# Mutating a minibinder against a Streptomyces HU protein

The target was an HU family DNA-binding protein from the Streptomyces violaceusniger group, or possibly one domain of it: MTTRRQMTAQIAEHAGLSRAQAAAALDALQELVTQSIERGDDVQLKGFGTFRPAHRAARMGRNPHTGQPVEIAATVSMRFKPSRALTERLSGSTAPDAA

The starting design was an 83-residue minibinder: SRRLSREEIEELIRKLLFSPSLAELMIEIARQMPSKRRAARGIARRLIRTAKRRIRLLEENGLGDDPDVRESRRRIREVERAQ

The two are predicted to dock like this:
Amino acid sequence: MTTRRQMTAQIAEHAGLSRAQAAAALDALQELVTQSIERGDDVQLKGFGTFRPAHRAARMGRNPHTGQPVEIAATVSMRFKPSRALTERLSGSTAPDAA
Amino acid sequence: SRRLSREEIEELIRKLLFSPSLAELMIEIARQMPSKRRAARGIARRLIRTAKRRIRLLEENGLGDDPDVRESRRRIREVERAQ
């Protein structure tokens, strides 16, 4: 598992940024995606994939104690769809650990 | 201006498109998020400087016509135009 600290360090190294700048870039990306999804907008990262909003409608549930109907509020979640370029790259990967 | 080992060249090529790609993302953040615009533009400028330095090192080692070097130059021009 790659931690946020490890990811920040790798971004800094690969991009030639300070660690503070890499962290700021990662924070900005997370915020952009969050705000866009809340607005109902897609976020496309060319060559990687698209973050899309996913809506769950309000619905009626039941109070398990009383059996009475209760409204479950509408929610927003998110989906990620890899681009064709990413899918092709992963399909073409050599299997380095073919033990 | 110095000679790079094979391993150093391979690592440089592996990283070559990362900086311009992240710069493109920073430009998009600057366009959509006024509160982060100044910081995103600053990060994009730093990323472009890094990308140019890496291209220069590869050119000095005979790789100026490498497809990834040409693509990195193209992306840099696009980012600079968008700023």

The site was mostly helical. At one end, target Ile11, Glu13, His14 and Ala15 led into a loop containing Gly16 and Leu17. The surface continued past target Gln21, Ala25, Ala28 and Leu29 to Glu31 and Leu32, with a strand nearby.

The binder's first helix lay along this surface, the following loop covered the end near target Glu31, and the second helix met the target's loop. Below, target residues are labelled as such, and all others belong to the binder. Every structure and binding outcome here came from computation, and none from experiment.

## Variant 1: E28M/K36R

E28M/K36R ranked better than the start and became the best design so far. In the first helix, Glu28 had made no lasting contact, whereas Met28 lay against target Leu32. In the loop, Arg36 kept the lysine's contact with target Ala28 but not with Glu31. A nonpolar methionine plausibly suited a leucine neighbour better than an acid did, although neither mutation was tested alone.

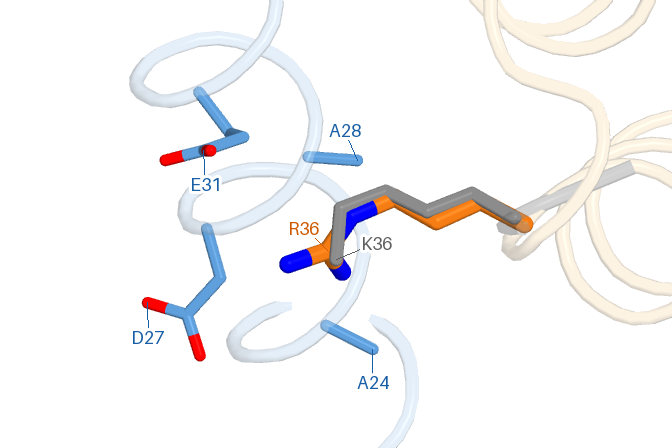
K36R is shown with the old side chain in gray, the new one in orange, and target Ala24, Asp27, Ala28 and Glu31 in blue. Here and below, any dashes link polar atoms that lie close in one sampled model; the text counts only contacts that most of the models share.

## Variant 2: R36L/I43Y/R46S

R36L/I43Y/R46S was predicted to bind far worse. Arg36 had touched target Ala28, while Ile43 and Arg46 in the second helix had both covered target Leu17. The variant could not be placed reliably, but tyrosine may have been too bulky, and serine too short to reproduce the arginine's hydrogen bond to the target Gly16 backbone.

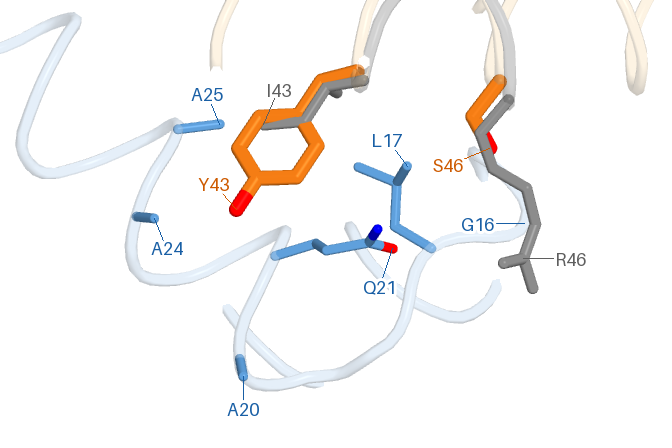
I43Y/R46S is shown beside target Gly16, Leu17, Gln21 and Ala25.

## Variant 3: Q32L/T50E

With Q32L/T50E, the modelled interaction got much weaker, and no dependable complex emerged. Gln32 in the first helix had rested on target Leu32, and Thr50 in the second on target Ala15 and Gly16. Those last two residues offer no positive charge, so burying a glutamate against them was probably costly.

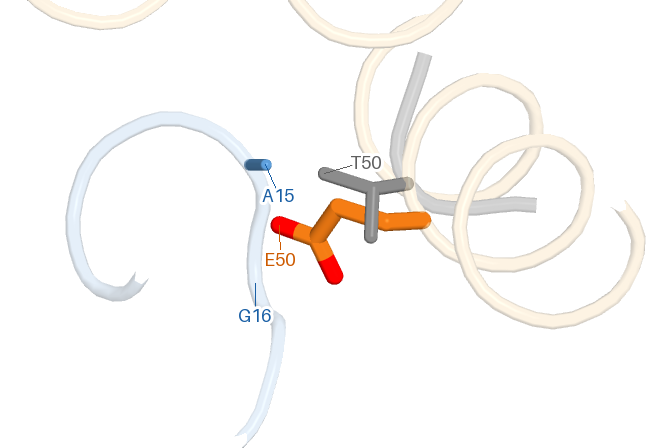
T50E appears next to target Ala15 and Gly16.

## Variant 4: S19A/L57I

S19A/L57I ranked about the same and was not kept. Alanine removed the hydrogen bond from Ser19, in the first helix, to the target Ala15 backbone, while position 57 stayed out of contact. A close approach of like charges, Glu11 and target Glu13, also disappeared. Either the hydrogen bond mattered little or the two changes offset each other.

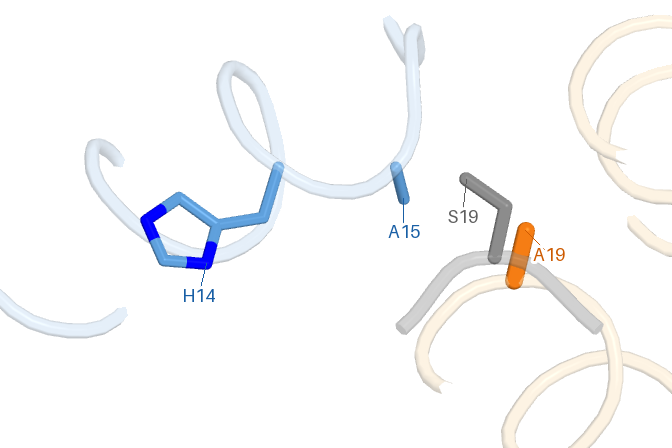
S19A is drawn with target His14 and Ala15.

## Variant 5: F18S/L25N/I43V

F18S/L25N/I43V left predicted binding essentially unchanged and was set aside. Phe18 in the first helix had covered target Ile11, His14 and Ala15, whereas Ser18 hydrogen-bonded to the histidine. Position 25 moved from target Leu29 to target Leu45 and Lys46, bonding to the latter's backbone. Val43 kept the isoleucine's partners and added target Ala25. Other contacts shifted too, so new interactions may have compensated for lost packing.

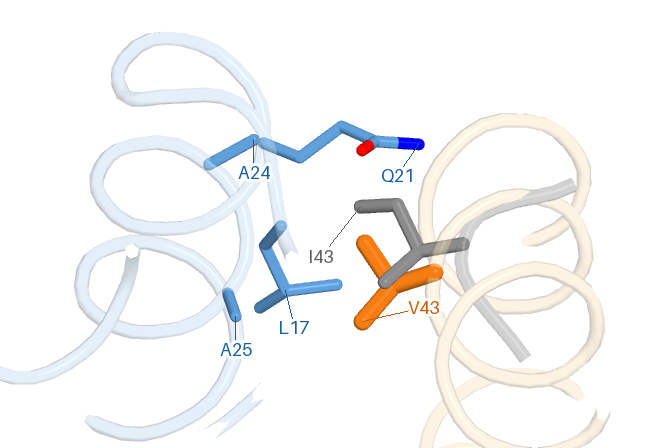
I43V is shown among target Leu17, Gln21, Ala24 and Ala25.

## Variant 6: R46A/L47I

R46A/L47I underperformed badly in silico, and its placement was uncertain. Alanine could not supply the side-chain hydrogen bond that Arg46 had offered target Gly16. Leu47 had fitted against target Ala15 and Leu17, and isoleucine, which branches closer to the backbone, may have fitted less well.

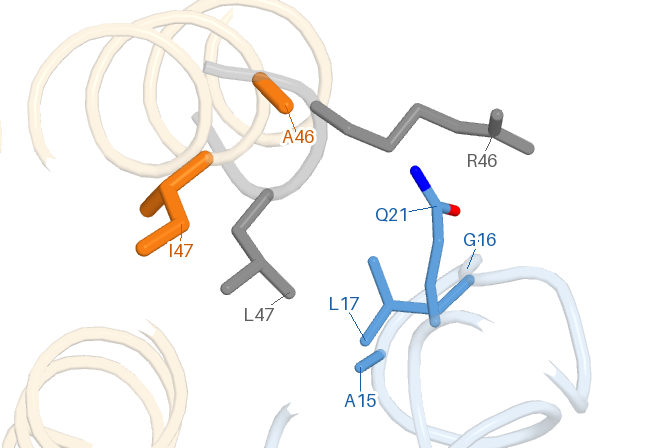
R46A/L47I is laid onto the earlier design's pose beside target Ala15, Gly16, Leu17 and Gln21.

## Variant 7: R3K/S19A

R3K/S19A ranked about level with the best design so far and was not adopted. Position 3, near the start of the chain, had no stable target contact with either side chain. Ala19 again gave up the bond to target Ala15, and Glu11 again lost its proximity to target Glu13, suggesting that the serine was dispensable.

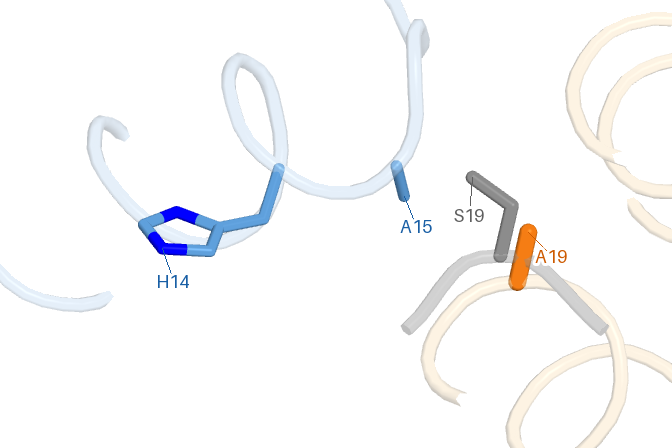
S19A appears beside target His14 and Ala15.

## Variant 8: K15E/F18R/M26Q

K15E/F18R/M26Q ranked far worse, with no trustworthy binding geometry. Along the first helix, Lys15 had formed a salt bridge with target Glu13, Phe18 had covered the patch around target Ile11, and Met26 had touched target Ala25. The charge reversal probably turned attraction into repulsion, while the other mutations brought polar groups to largely nonpolar surfaces.

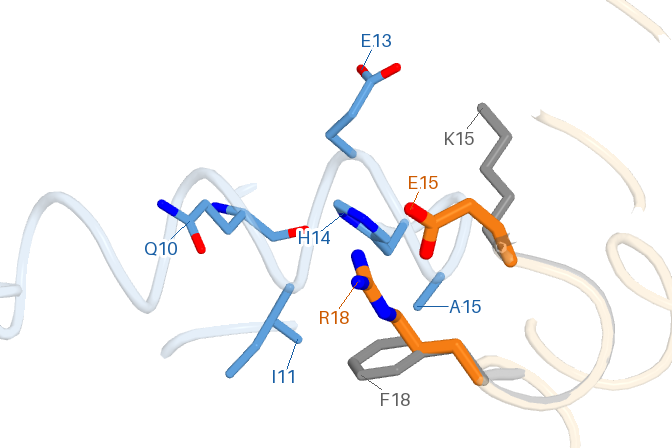
K15E/F18R is overlaid on the earlier design's pose near target Ile11, Glu13, His14 and Ala15.

## Variant 9: R36T/R46L/T50Q

Predicted binding fell sharply with R36T/R46L/T50Q, and the new contacts could not be established. Threonine may have fallen short of target Ala28, and leucine had no side-chain donor for the target Gly16 backbone. Glutamine might also have crowded the spot where the smaller Thr50 had met target Ala15 and Gly16.

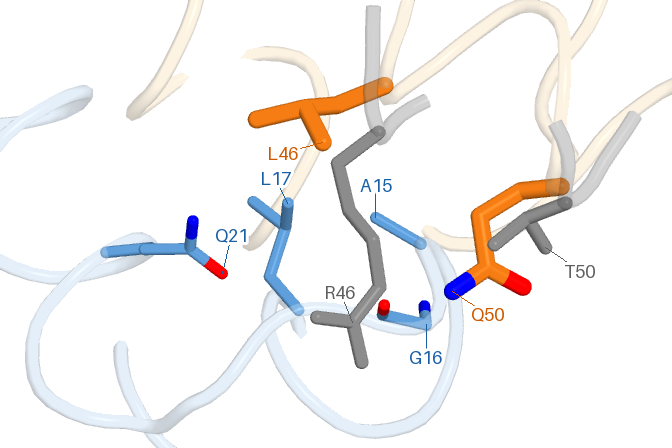
R46L/T50Q is laid onto the earlier design's pose with target Ala15, Gly16, Leu17 and Gln21.

## Variant 10: S19F/M33H/I43V

S19F/M33H/I43V was predicted to bind much worse and lacked a convincing pose. Because I43V had been tolerated in variant 5, albeit with different partners, the other mutations were likelier causes. Phenylalanine added bulk beside target Ala15, and histidine put a polar ring where the loop's flexible Met33 had lain across target Glu31 and Leu32.

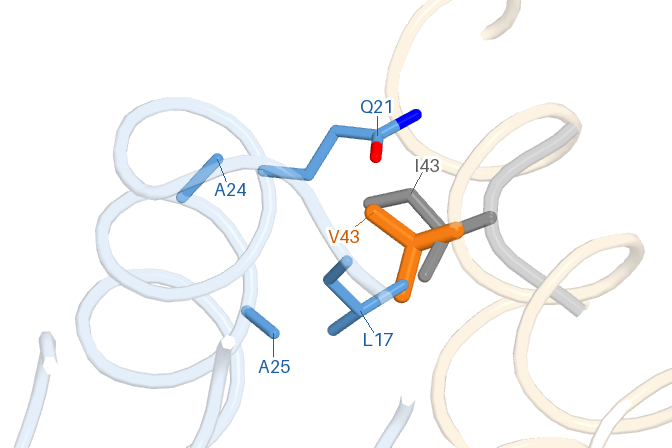
I43V is drawn with target Leu17, Gln21, Ala24 and Ala25.

## Variant 11: M33Y/R46Q

M33Y/R46Q underperformed in silico. Tyr33 stayed on target Leu32, left target Glu31 and gained a hydrogen bond to target Gln35. Gln46 preserved the arginine's contacts with target Gly16 and Leu17. These contacts did not explain the decline, though losing the positive charge at position 46 may have contributed.

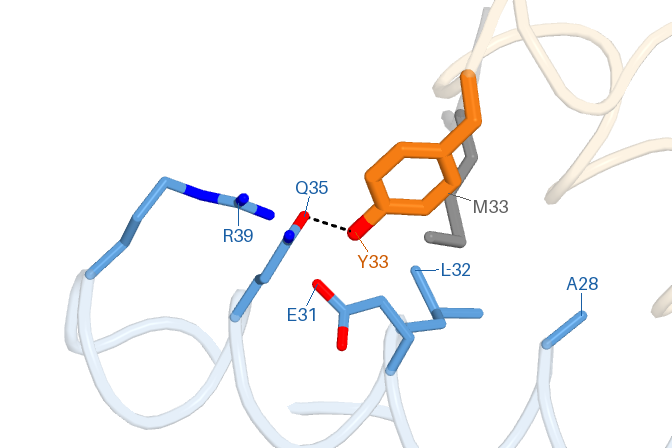
M33Y is shown near target Glu31, Leu32, Gln35 and Arg39.

## Variant 12: L22F/R46K/L47T

L22F/R46K/L47T outperformed variant 1 in silico and replaced it as the best design so far. In the first helix, Leu22 had only grazed target Ile11, Ala15 and Leu17, but Phe22 packed against all of them and target Ala25. Lys46 stayed on target Leu17 and hydrogen-bonded to target Gln21 instead of Gly16. Thr47 kept target Ala15 but released Leu17.

Elsewhere, Lys15 added packing against target Glu13, Ile29 shifted from target Leu32 to Leu29, and Ser19 lost its hydrogen bond. The ring plausibly filled a hydrophobic gap, perhaps using room left by the smaller residue 47, but no variant separated these effects.

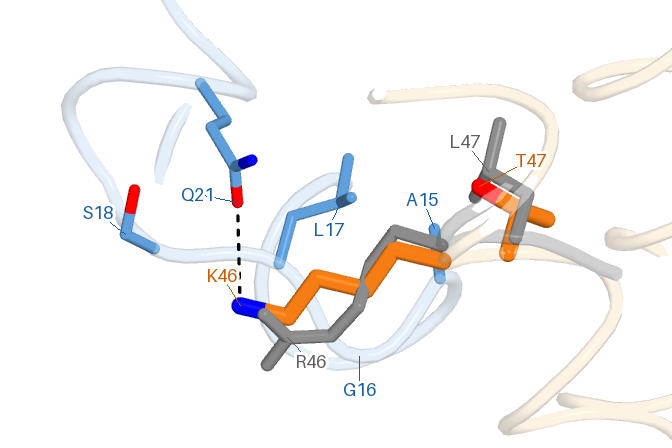
R46K/L47T appears with target Ala15, Gly16, Leu17 and Gln21.

## Variant 13: R14K/M33E/R54T

R14K/M33E/R54T made the modelled interaction far weaker and left the pose unresolved. Arg14 had merely brushed target His14, so its conservative replacement seemed the least likely cause. Glu33 risked repelling target Glu31, and threonine was probably too short to keep the hydrogen bonds from Arg54, in the second helix, to the backbone of target Glu13 and His14.

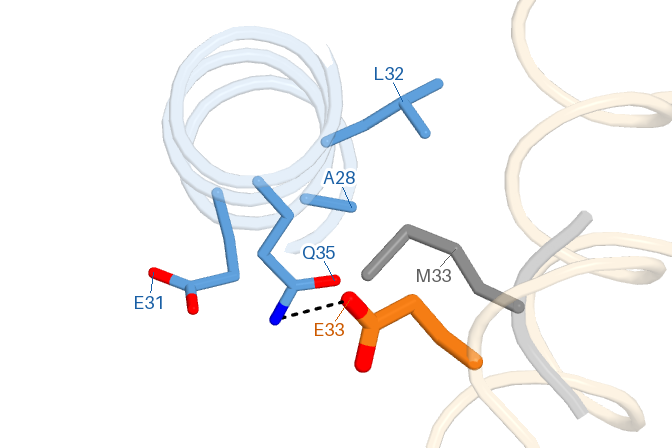
M33E is shown beside target Ala28, Glu31, Leu32 and Gln35.

## Variant 14: M33S/R36L/T47V

M33S/R36L/T47V ranked much worse and gave no reliable complex. In the best design so far, Arg36 formed a salt bridge with target Glu31, which leucine could not make. Serine offered little to replace Met33 on target Leu32, so the loop may have lost its hold. Valine also removed the hydroxyl of Thr47, which had sat by target Ala15.

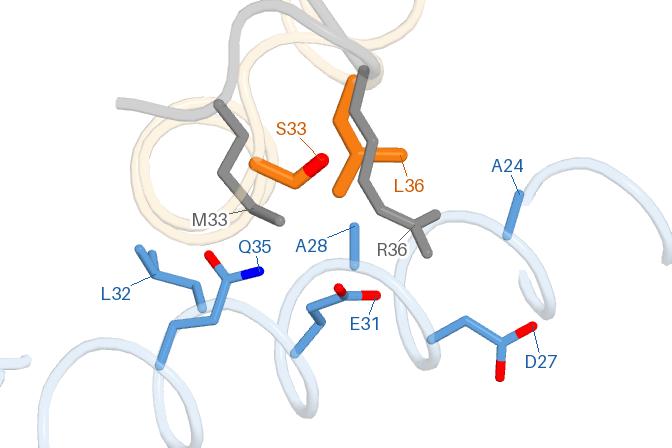
M33S/R36L is overlaid on the earlier design's pose near target Asp27, Ala28, Glu31 and Leu32.

## Variant 15: S19A/M33L

S19A/M33L was predicted to bind better and became the best design so far. Ser19 had by then only skimmed target His14, and Ala19 made no persistent contact. Leu33 touched target Glu31 and Leu32, just as methionine had. The earlier neutral results with S19A pointed toward M33L, without isolating it. The contacts did not reveal why, but the less flexible leucine may have paid a smaller price for becoming ordered.

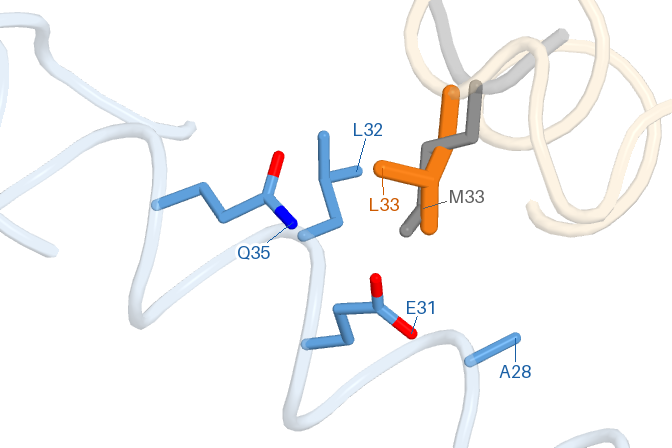
M33L is drawn with target Ala28, Glu31, Leu32 and Gln35.

## Variant 16: F22K/L33E/I43S

F22K/L33E/I43S underperformed severely in silico and could not be positioned with confidence. Phe22 and Ile43 had both packed against target Leu17 and Ala25, and Leu33 against target Glu31 and Leu32. Charged or polar replacements probably stripped away this hydrophobic cover, while again setting an acid beside target Glu31.

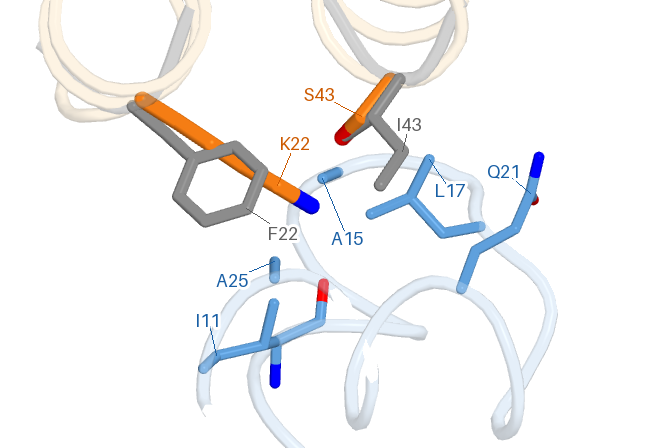
F22K/I43S is laid onto the earlier design's pose among target Ile11, Ala15, Leu17, Gln21 and Ala25.

## Variant 17: M28Q/T47V/R54A

The modelled interaction got far weaker with M28Q/T47V/R54A. Met28 had been only lightly engaged, and Gln28 formed a hydrogen bond to the target Gln44 backbone. Ser35 gained another to target Glu31, and Val47 switched from target Ala15 to Leu17. However, Ala54 lost the bonds to the backbone of target Glu13 and His14, Lys15 lost its salt bridge, and Thr50 left target Ala15. Loosening this end of the site apparently outweighed the new bonds.

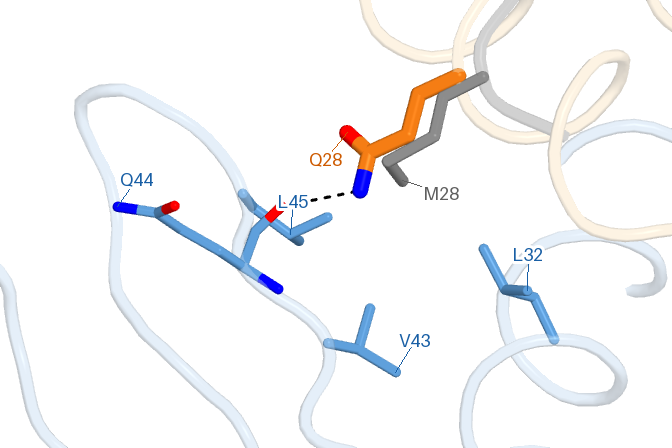
M28Q appears beside target Leu32, Val43, Gln44 and Leu45.

## Variant 18: F18V/T47V

F18V/T47V ranked worse. Val18 held none of the ring's contacts with target Ile11, His14 and Ala15. Val47 again traded target Ala15 for Leu17, and Arg36 added packing against target Glu31. Unlike the serine in variant 5, Val18 offered no hydrogen bond in exchange for lost packing, which may explain the decline, although T47V could also have contributed.

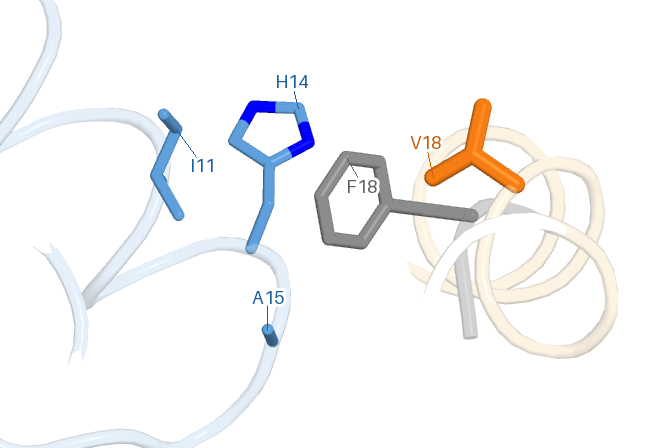
F18V is shown with target Ile11, His14 and Ala15.

## The final design

The overall best was variant 15, which carried S19A/L22F/E28M/M33L/K36R/R46K/L47T. It ranked far better than the start, and its interface was predicted with confidence.

Its sequence was: SRRLSREEIEELIRKLLFAPSFAELMIMIARQLPSRRRAARGIARKTIRTAKRRIRLLEENGLGDDPDVRESRRRIREVERAQ

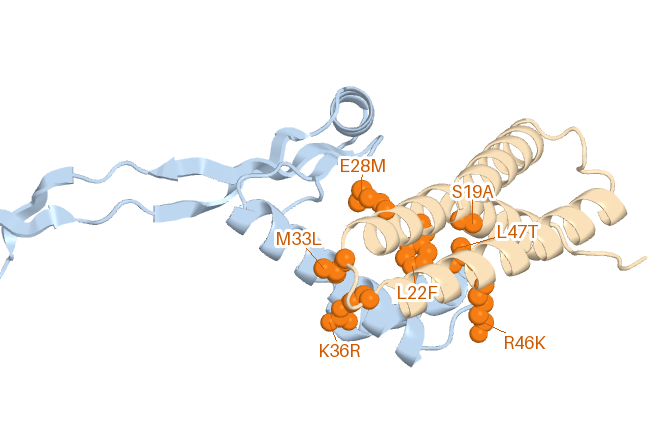
The whole final complex is shown with the target in pale blue, the binder in pale orange, and side chains that differ from the start as orange spheres.

## What this target wants from a binder

The predictions favored a hydrophobic centre: Phe22 against target Ile11, Ala15, Leu17 and Ala25, supported by Phe18, Leu25, Met26, Ile29 and a medium-sized aliphatic residue at 43. At position 33, they favored leucine or methionine over target Leu32. Because mutations always came in groups, these individual preferences remain inferences.

Around that centre, they favored long, positively charged side chains. Lys15 and Arg36 paired with target Glu13 and Glu31, Lys46 bonded to target Gln21, and Arg54 reached the backbone of target Glu13 and His14. Compact threonines at 47 and 50 fitted against target Ala15, and alanine sufficed at 19.

The predictions disfavored variants with acids at 15, 33 or 50, a charge at 18 or 22, a bulky ring at 19 or 43, or shorter, neutral residues at 36, 46 or 54. Extra hydrogen bonds at the rim did not guarantee a better rank, and the favored designs kept both the nonpolar packing and the polar anchors around it.